The target was HicA, the toxin of a bacterial toxin-antitoxin pair from Pseudomonadota, and the binder was a small helical protein of 93 residues.

Target sequence (HicA): MKVRHKSTLHAVFRRPTHGGIVFAEIESLIVALGGEVREGAGSRVAFELNGSRRYLHRPHPGKDAKKYQVEEVREWFIELGVTP

The site on the target had two differently charged parts. Its strands offered the basic residues Arg44, Arg53 and Arg54 along with Tyr55 and His57, and a loop added Lys66. A neighbouring helical region offered Tyr68 and a row of acids: Glu71, Glu72, Glu75 and Glu79. The binder met this surface with its helices 2 and 4 and with a loop residue just before helix 4.

Starting binder sequence: QQEIAQEIAQEVAQELLQDAEAAGVPAGADAVADEYAEMFLDEQGGNPVAKSAFNRAFGLLRQNLPVDEDPDVGEFFYRIMRALRRRLRRRLQ

Predicted starting complex, target first:
């Protein structure tokens, strides 16, 4: 896994919740972990990893994931046993 | 299963109603609630208890919170889904 993706993974787990993570970097991280990102209607994306699925909406306007979205991904990673 | 969904929904609604930082129900929530319910159902492996609990929790919050034009619709439903996941995991294991 590339340094960039390890950096994103550490940022997802940072407390207090990080407000500056670019949403596309979370998408790239999920793909790097062996997962899949599928586009849905409008801004909706489906994240698939290890047989589990989560839905989020890409931010608009701007490119940074909302804090609640980072928390959603972190909680999902914990459930899957993904840790930095 | 319907009694479990009702119990979970009531617990989630009570938790979120007592949250000092809880926003009201977003003005556009009704228009997208079915979308979030279907997303949550799919996330939970098609478990009908999950969808029932989601709809019941949203209904209780709608009855007991004012409408708010400022809250992020996604954040509102995310709080419901997060609270539901914790309780579904505990009861369905």
């Amino acid at each position: 896994m590339k340094v960039r993706h390890k950096s994103t993974l550490h940022a997802v787990f940072r407390r207090p919740t990080h407000g500056g993570i670019v949403f596309a970097e979370i998408e790239s991280l999920i793909v790097a972990l062996g997962g899949e990102v599928r586009e849905g209607a409008g801004s909706r994306v489906a994240f698939e990893l290890n047989g589990s699925r989560r839905y989020l909406h890409r931010p608009h306007p701007g490119k940074d994931a909302k804090k609640y979205q980072v928390e959603e991904v972190r909680e999902w990673f914990i459930e899957l046993g993904v840790t930095p | 299963q319907q009694e479990i969904a009702q119990e979970i929904a009531q617990e989630v609604a009570q938790e979120l109603l007592q949250d000092a930082e809880a926003a009201g129900v977003p003005a556009g929530a009704d228009a997208v609630a079915d979308e979030y319910a279907e997303m949550f159902l799919d996330e939970q492996g098609g478990n009908p208890v999950a969808k029932s609990a989601f709809n019941r929790a949203f209904g209780l919050l709608r009855q007991n919170l004012p409408v708010d034009e400022d809250p992020d619709v996604g954040e509102f439903f995310y709080r419901i889904m997060r609270a539901l996941r914790r309780r579904l995991r505990r009861r369905l294991q």

Each effect described here was read from a structure prediction model's score for the interface, and no experiment has confirmed any of them. Each mutant was built on the running best, which at first was the starting design.

The first mutant carried p.Asp72Phe, in the binder's loop before helix 4. It scored below the running best, which stayed in place. Asp72 had formed a salt bridge with the target's Lys66 and packed against Tyr68; Phe72 kept only the packing. The likely cost was the lost charge pairing, since an uncharged ring cannot replace an acid beside a lysine.

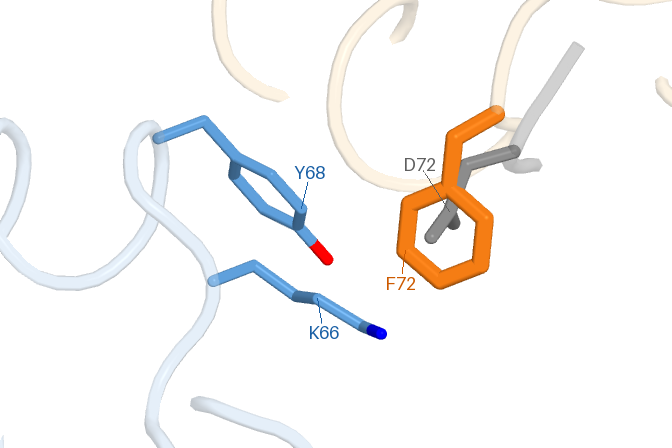
Close-up of p.Asp72Phe with the target's Lys66 and Tyr68; the old side chain is gray, the new one orange and the target's residues blue. The close-ups each come from a single predicted structure, whose polar contacts are dashed; only those that persist from model to model count as bonds in the text.

The next substitution was p.Glu35Gln, on helix 2. Predicted binding was reduced, and the starting design was kept. Glu35 had paired its charge with the target's Arg44 and hydrogen-bonded to His57, whereas Gln35 made only slight contact with Arg44. Glutamine is close to glutamate in size but neutral, so the missing charge probably mattered.

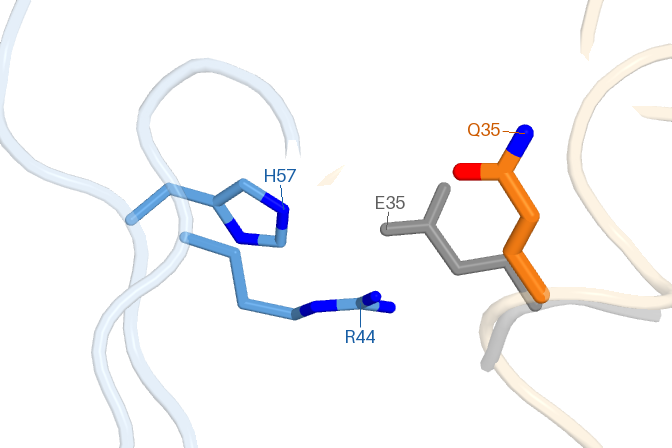
Close-up of p.Glu35Gln with the target's Arg44 and His57.

A mutant then combined p.Asp42Glu on helix 2 with p.Tyr78Glu, p.Arg82Gln and p.Arg86Lys on helix 4. Together they were predicted to be strongly damaging, and the running best did not change. Asp42 had bridged to the target's Arg53 and bonded to Tyr55, Tyr78 had packed on Tyr68 and Glu72, and Arg82 had paired with Glu71 and Glu75; Arg86 had hardly touched Glu75. The model gave no trustworthy bound arrangement for the mutant. Placing Glu78 near the target's acids may have contributed, but the four effects cannot be separated.

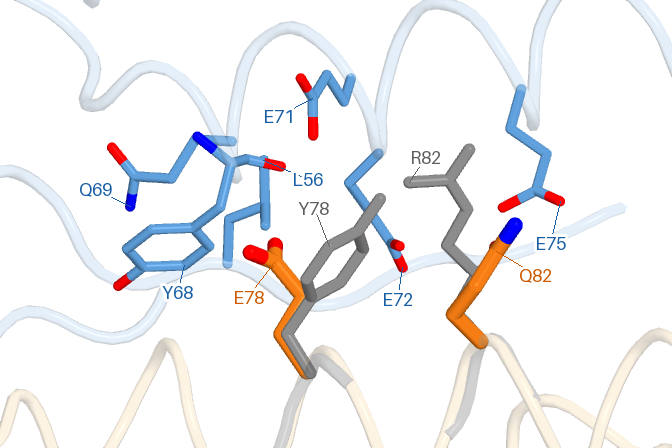
Close-up of p.Tyr78Glu and p.Arg82Gln, laid onto the earlier design's pose, with the target's Tyr68, Glu71, Glu72 and Glu75.

Another set joined p.Met39Glu and p.Asp42Glu on helix 2, p.Leu61Val on helix 3 and p.Tyr78His on helix 4. This mutant scored far below the running best, which was retained. Met39 had packed across the target's Arg44, Tyr55 and His57, while Leu61 had no lasting target contact. Again no reliable placement emerged. Losing the nonpolar Met39 and the Tyr78 ring together is a plausible cause, though no single change can be blamed.

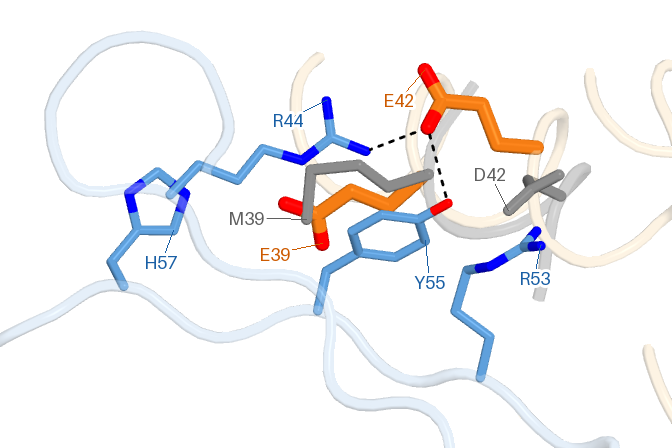
Close-up of p.Met39Glu and p.Asp42Glu with the target's Arg44, Arg53, Tyr55 and His57.

The substitution p.Tyr78Lys was then made alone on helix 4. It was computed to be highly unfavorable, so the starting design remained the running best. Tyr78 had packed on the target's Tyr68 and Glu72, and with lysine the model could not place the binder with confidence. Lysine's charge might have been expected to suit the nearby acids, so the aromatic ring itself seems to have been important.

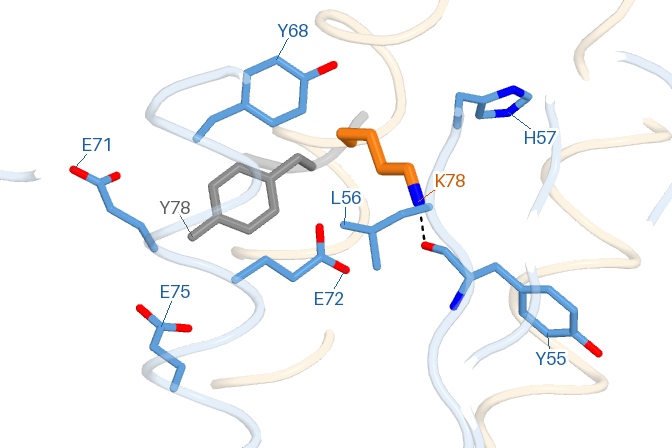
Close-up of p.Tyr78Lys with the target's Tyr68, Glu71, Glu72 and Glu75.

Next came p.Glu75Leu, also on helix 4. It was predicted to boost binding and became the new running best. The binder's Glu75 had packed on the target's Tyr68, and Leu75 did the same; a nonpolar side chain probably suits that ring better than a charged one. Tyr78 also gained a hydrogen bond to the target's Glu75, while Glu43 lost its packing on Arg54 and Arg82 its salt bridge with Glu71.

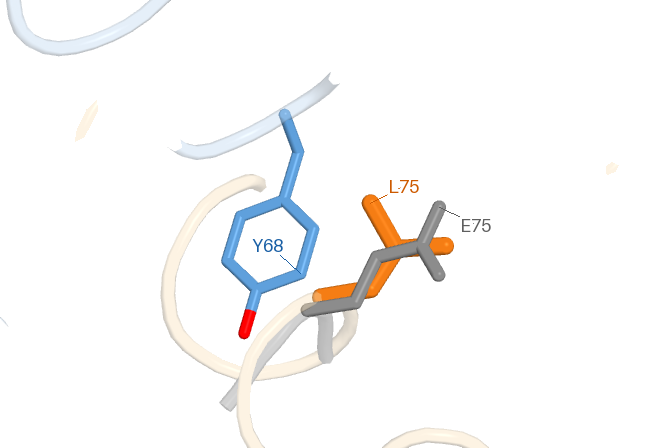
Close-up of p.Glu75Leu with the target's Tyr68.

On this Leu75 background, one mutant carried p.Tyr36Phe and p.Asp42Tyr on helix 2, p.Asp72Tyr in the loop and p.Tyr78Thr on helix 4. Predicted binding was greatly reduced, and the Leu75 design stood. Tyr36 had packed on the target's His57, Asp42 and Asp72 had paired with Arg53 and Lys66, and Tyr78 had covered Tyr68 and Glu72. No dependable pose was found. Two acids facing basic residues were lost at once, a likely but unisolated cause.

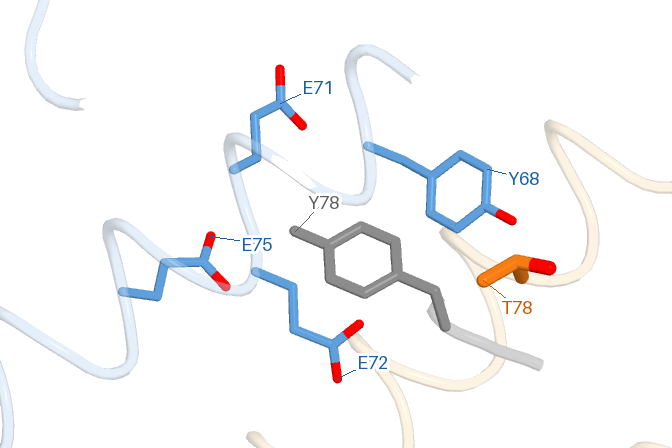
Close-up of p.Tyr78Thr, laid onto the earlier design's pose, with the target's Tyr68, Glu71, Glu72 and Glu75.

A further mutant combined p.Glu43Ala on helix 2 with p.Leu75Trp, p.Tyr78Glu and p.Arg89Met on helix 4. It scored far below the running best, which was unchanged. Glu43 had been paired with the target's Arg54 and Arg89 with Glu79, and neither replacement could carry those charges. The predicted complex was too uncertain to read, so the share of each substitution, including the larger Trp75, stayed unknown.

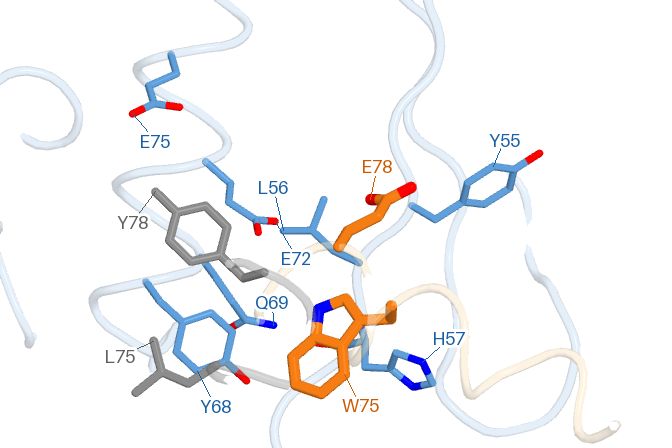
Close-up of p.Leu75Trp and p.Tyr78Glu with the target's Tyr68, Glu72 and Glu75.

On helix 4, p.Arg82Lys was tested alone. It was predicted to be tolerated, with binding essentially unchanged, and the running best was not replaced. Arg82 had packed on and bridged to the target's Glu75; Lys82 showed no lasting contact, while Glu43 regained its packing on Arg54. Lysine keeps the positive charge, which may be enough beside so many acids.

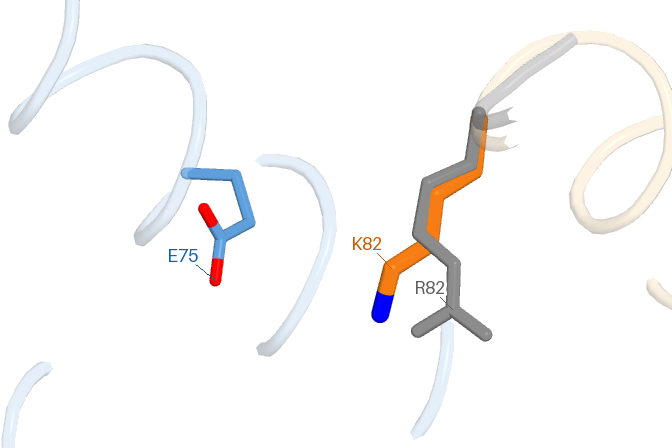
Close-up of p.Arg82Lys with the target's Glu75.

Then p.Tyr36Gln on helix 2 was joined with p.Gly74Glu, p.Met81Ile and p.Arg82Ala on helix 4. The combination was predicted to diminish binding severely, and the Leu75 design was kept. Tyr36 had packed on the target's His57 and Arg82 had paired with Glu75, while Gly74 and Met81 had only grazed Tyr68 and Glu72. With no settled pose, the contacts do not show which change did the harm.

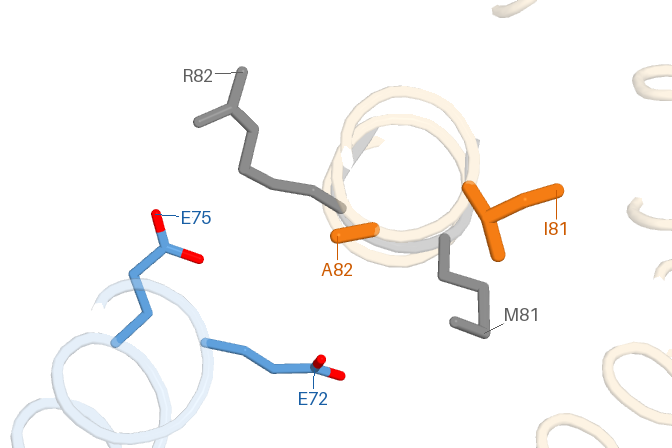
Close-up of p.Met81Ile and p.Arg82Ala, laid onto the earlier design's pose, with the target's Glu72 and Glu75.

Near the end of helix 4, p.Arg89Tyr was made alone. It was computed to be very unfavorable, and the running best stood. Arg89 had formed a salt bridge with the target's Glu79. Tyr89 held no steady contact, the whole binder shifted, and Glu43 lost its pairing with Arg54. Tyrosine has no positive charge to offer Glu79, which probably explains part of the loss.

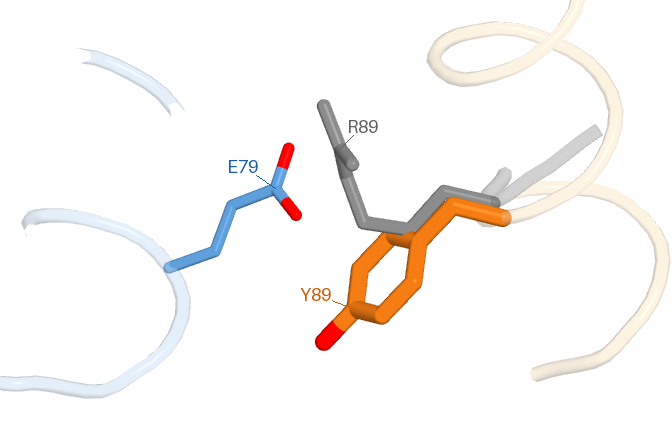
Close-up of p.Arg89Tyr with the target's Glu79.

Position 35 on helix 2 was revisited with p.Glu35Arg. This mutant scored far below the running best and was not carried forward. Glu35 had paired with the target's Arg44 and bonded to His57; with arginine there, the model offered no convincing pose. Two positive charges facing each other would be expected to repel.

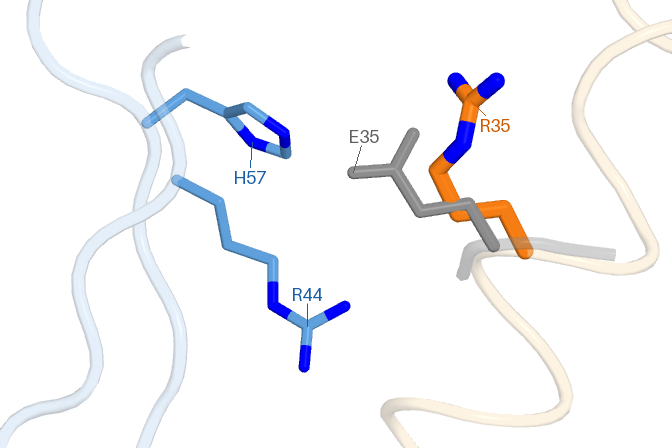
Close-up of p.Glu35Arg with the target's Arg44 and His57.

On helix 4, p.Arg85His followed. It was predicted to be severely damaging, leaving the Leu75 design in place. Arg85 had bridged to the target's Glu72 and packed on Arg54, despite the like charge there. Histidine is smaller and usually mostly uncharged, so it was probably a weaker partner for Glu72, but the pose was too unsure to show what replaced those contacts.

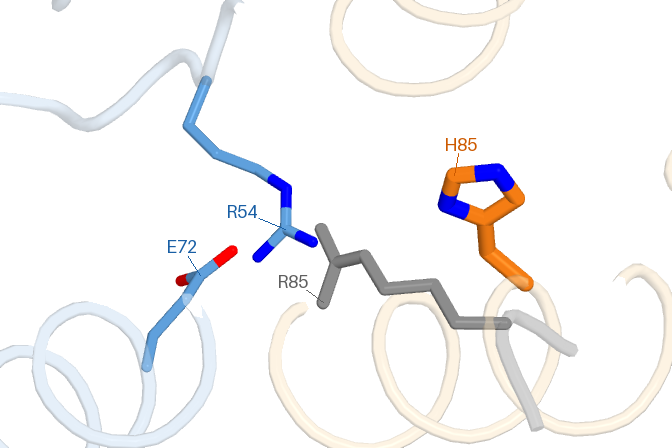
Close-up of p.Arg85His, laid onto the earlier design's pose, with the target's Arg54 and Glu72.

Another mutant joined p.Glu35Asp on helix 2 with p.Gly74Pro, p.Leu75Phe and p.Arg85Glu on helix 4. Predicted binding fell sharply, and the running best was retained. Here the new contacts were visible: Asp35 only brushed the target's Arg44, Phe75 still packed on Tyr68, and Glu85 paired with Arg54 but sat near the like-charged Glu79. Glu43 gained contacts with Arg54 and Tyr55, but Asp72 lost its bridge to Lys66. The lost charge pairings may have outweighed the gains, though no substitution was isolated.

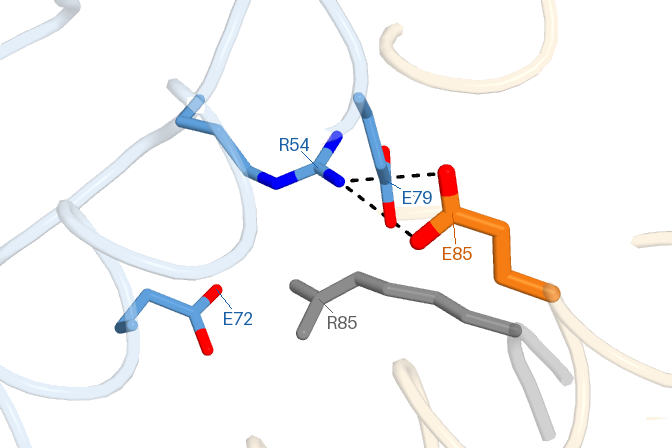
Close-up of p.Arg85Glu with the target's Arg54, Glu72 and Glu79.

The substitution p.Glu35Gln was then repeated, now beside Leu75. It scored far below the running best, a larger drop than on the starting design, and was set aside. Gln35 kept no lasting hold on the target's Arg44 or His57, and Tyr78 lost its hydrogen bond to Glu75. The result again fits a need for negative charge beside Arg44.

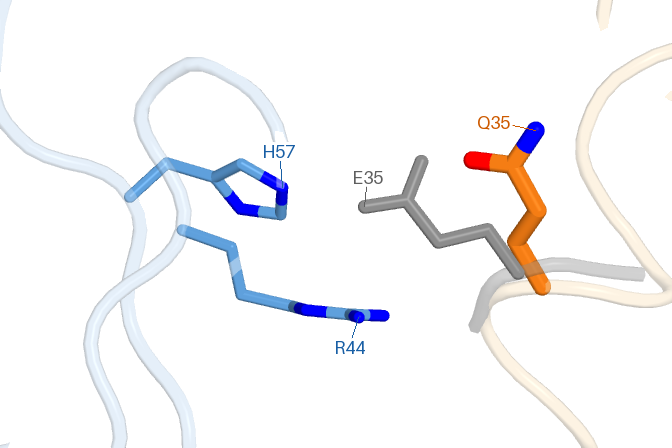
Close-up of p.Glu35Gln, made beside Leu75, with the target's Arg44 and His57.

One helical turn or so beyond Asp42's neighbours, p.Glu43His was tried on helix 2. It was predicted to be strongly damaging, so the running best did not move. Glu43 had formed a salt bridge with the target's Arg54, even with the acidic Glu72 close by. Histidine carries no negative charge for Arg54, a probable reason for the loss, although no clear pose was available to check.

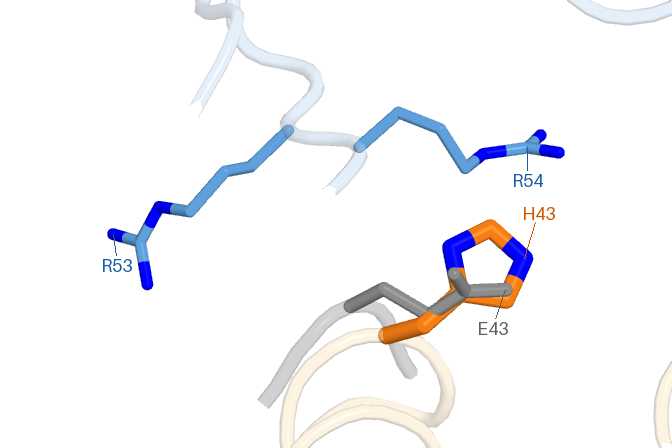
Close-up of p.Glu43His with the target's Arg53 and Arg54.

Four helix 2 substitutions came together next: p.Glu35Asp, p.Tyr36Asp, p.Met39Lys and p.Asp42Tyr. The mutant was computed to be far less favorable than the running best, which was kept. These positions had covered the target's Arg44, Arg53, Tyr55 and His57, and the model no longer placed them reliably. Lys39 would bring positive charge towards Arg44, a possible contributor among four.

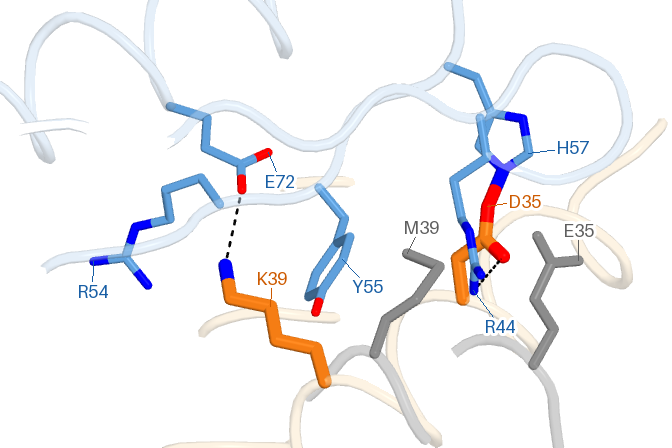
Close-up of p.Glu35Asp and p.Met39Lys with the target's Arg44, Tyr55 and His57.

The next mutant carried p.Gly24Ser in a loop, p.Val32Arg on helix 2, p.Asn55Leu on helix 3 and p.Arg82Lys on helix 4. Together they were predicted to be advantageous, and this mutant became the running best. Arg32 gained a hydrogen bond to the target's His57, where Val32 had made no lasting contact. Lys82 kept the packing and salt bridge with Glu75, and Glu43 again packed on Arg54. Ser24 and Leu55 touched nothing steadily. Because p.Arg82Lys alone had changed little, the gain probably needed at least one of the others; Arg32's polar contact is a candidate, not a proven cause.

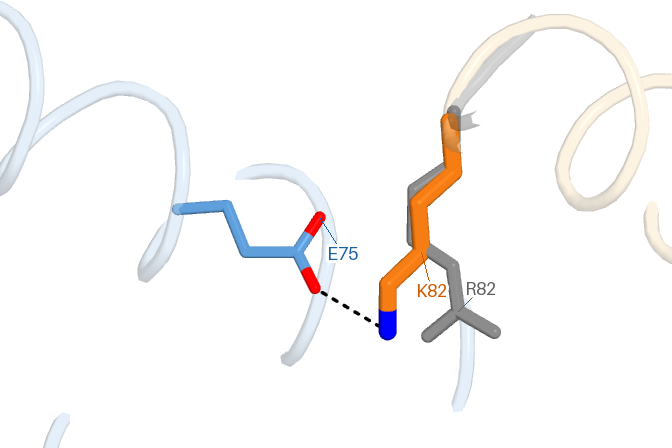
Close-up of p.Arg82Lys with the target's Glu75.

That mutant was the overall best, predicted to bind far better than the starting design. It carried p.Gly24Ser, p.Val32Arg, p.Asn55Leu, p.Glu75Leu and p.Arg82Lys.

Best binder sequence: QQEIAQEIAQEVAQELLQDAEAASVPAGADARADEYAEMFLDEQGGNPVAKSAFLRAFGLLRQNLPVDEDPDVGLFFYRIMKALRRRLRRRLQ

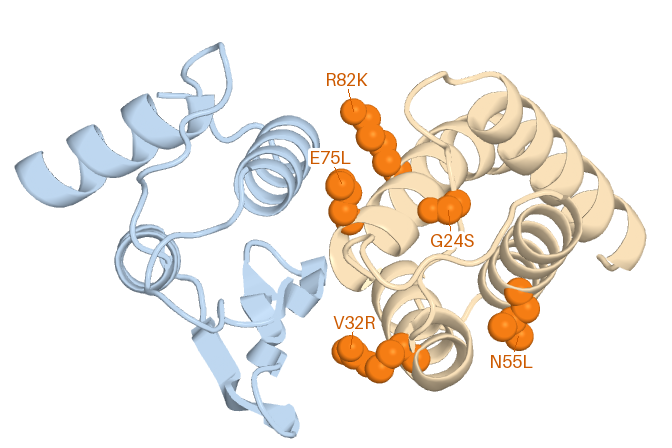
The whole final complex, with the target pale blue, the binder pale orange and the side chains that differ from the start shown as orange spheres.

What the predictions favored was a binder whose charges mirror the target's. On helix 2, acids faced the basic strands: Glu35 towards Arg44 and Glu43 towards Arg54 were each supported by single substitutions, and neutral or basic replacements there are best avoided. Asp42, facing Arg53 and Tyr55, looked equally suited, but it was only ever changed in company. The same doubt covers Tyr36 and Met39, whose packing on His57 and its neighbours argues for keeping an aromatic and a nonpolar side chain. In the loop, Asp72 was favored for its pairing with Lys66.

Helix 4 needed the opposite charge. Arg85 and Arg89, facing Glu72 and Glu79, did not tolerate the single replacements tried, while position 82 accepted either arginine or lysine near Glu75. Between these charges, the target's Tyr68 favored nonpolar contact: leucine at 75 was better than glutamate, while larger aromatic residues there appeared only in losing combinations and remain unjudged. Tyr78 should stay aromatic, since lysine alone was strongly unfavorable. Arginine at 32 is a promising addition near His57, still to be tested on its own.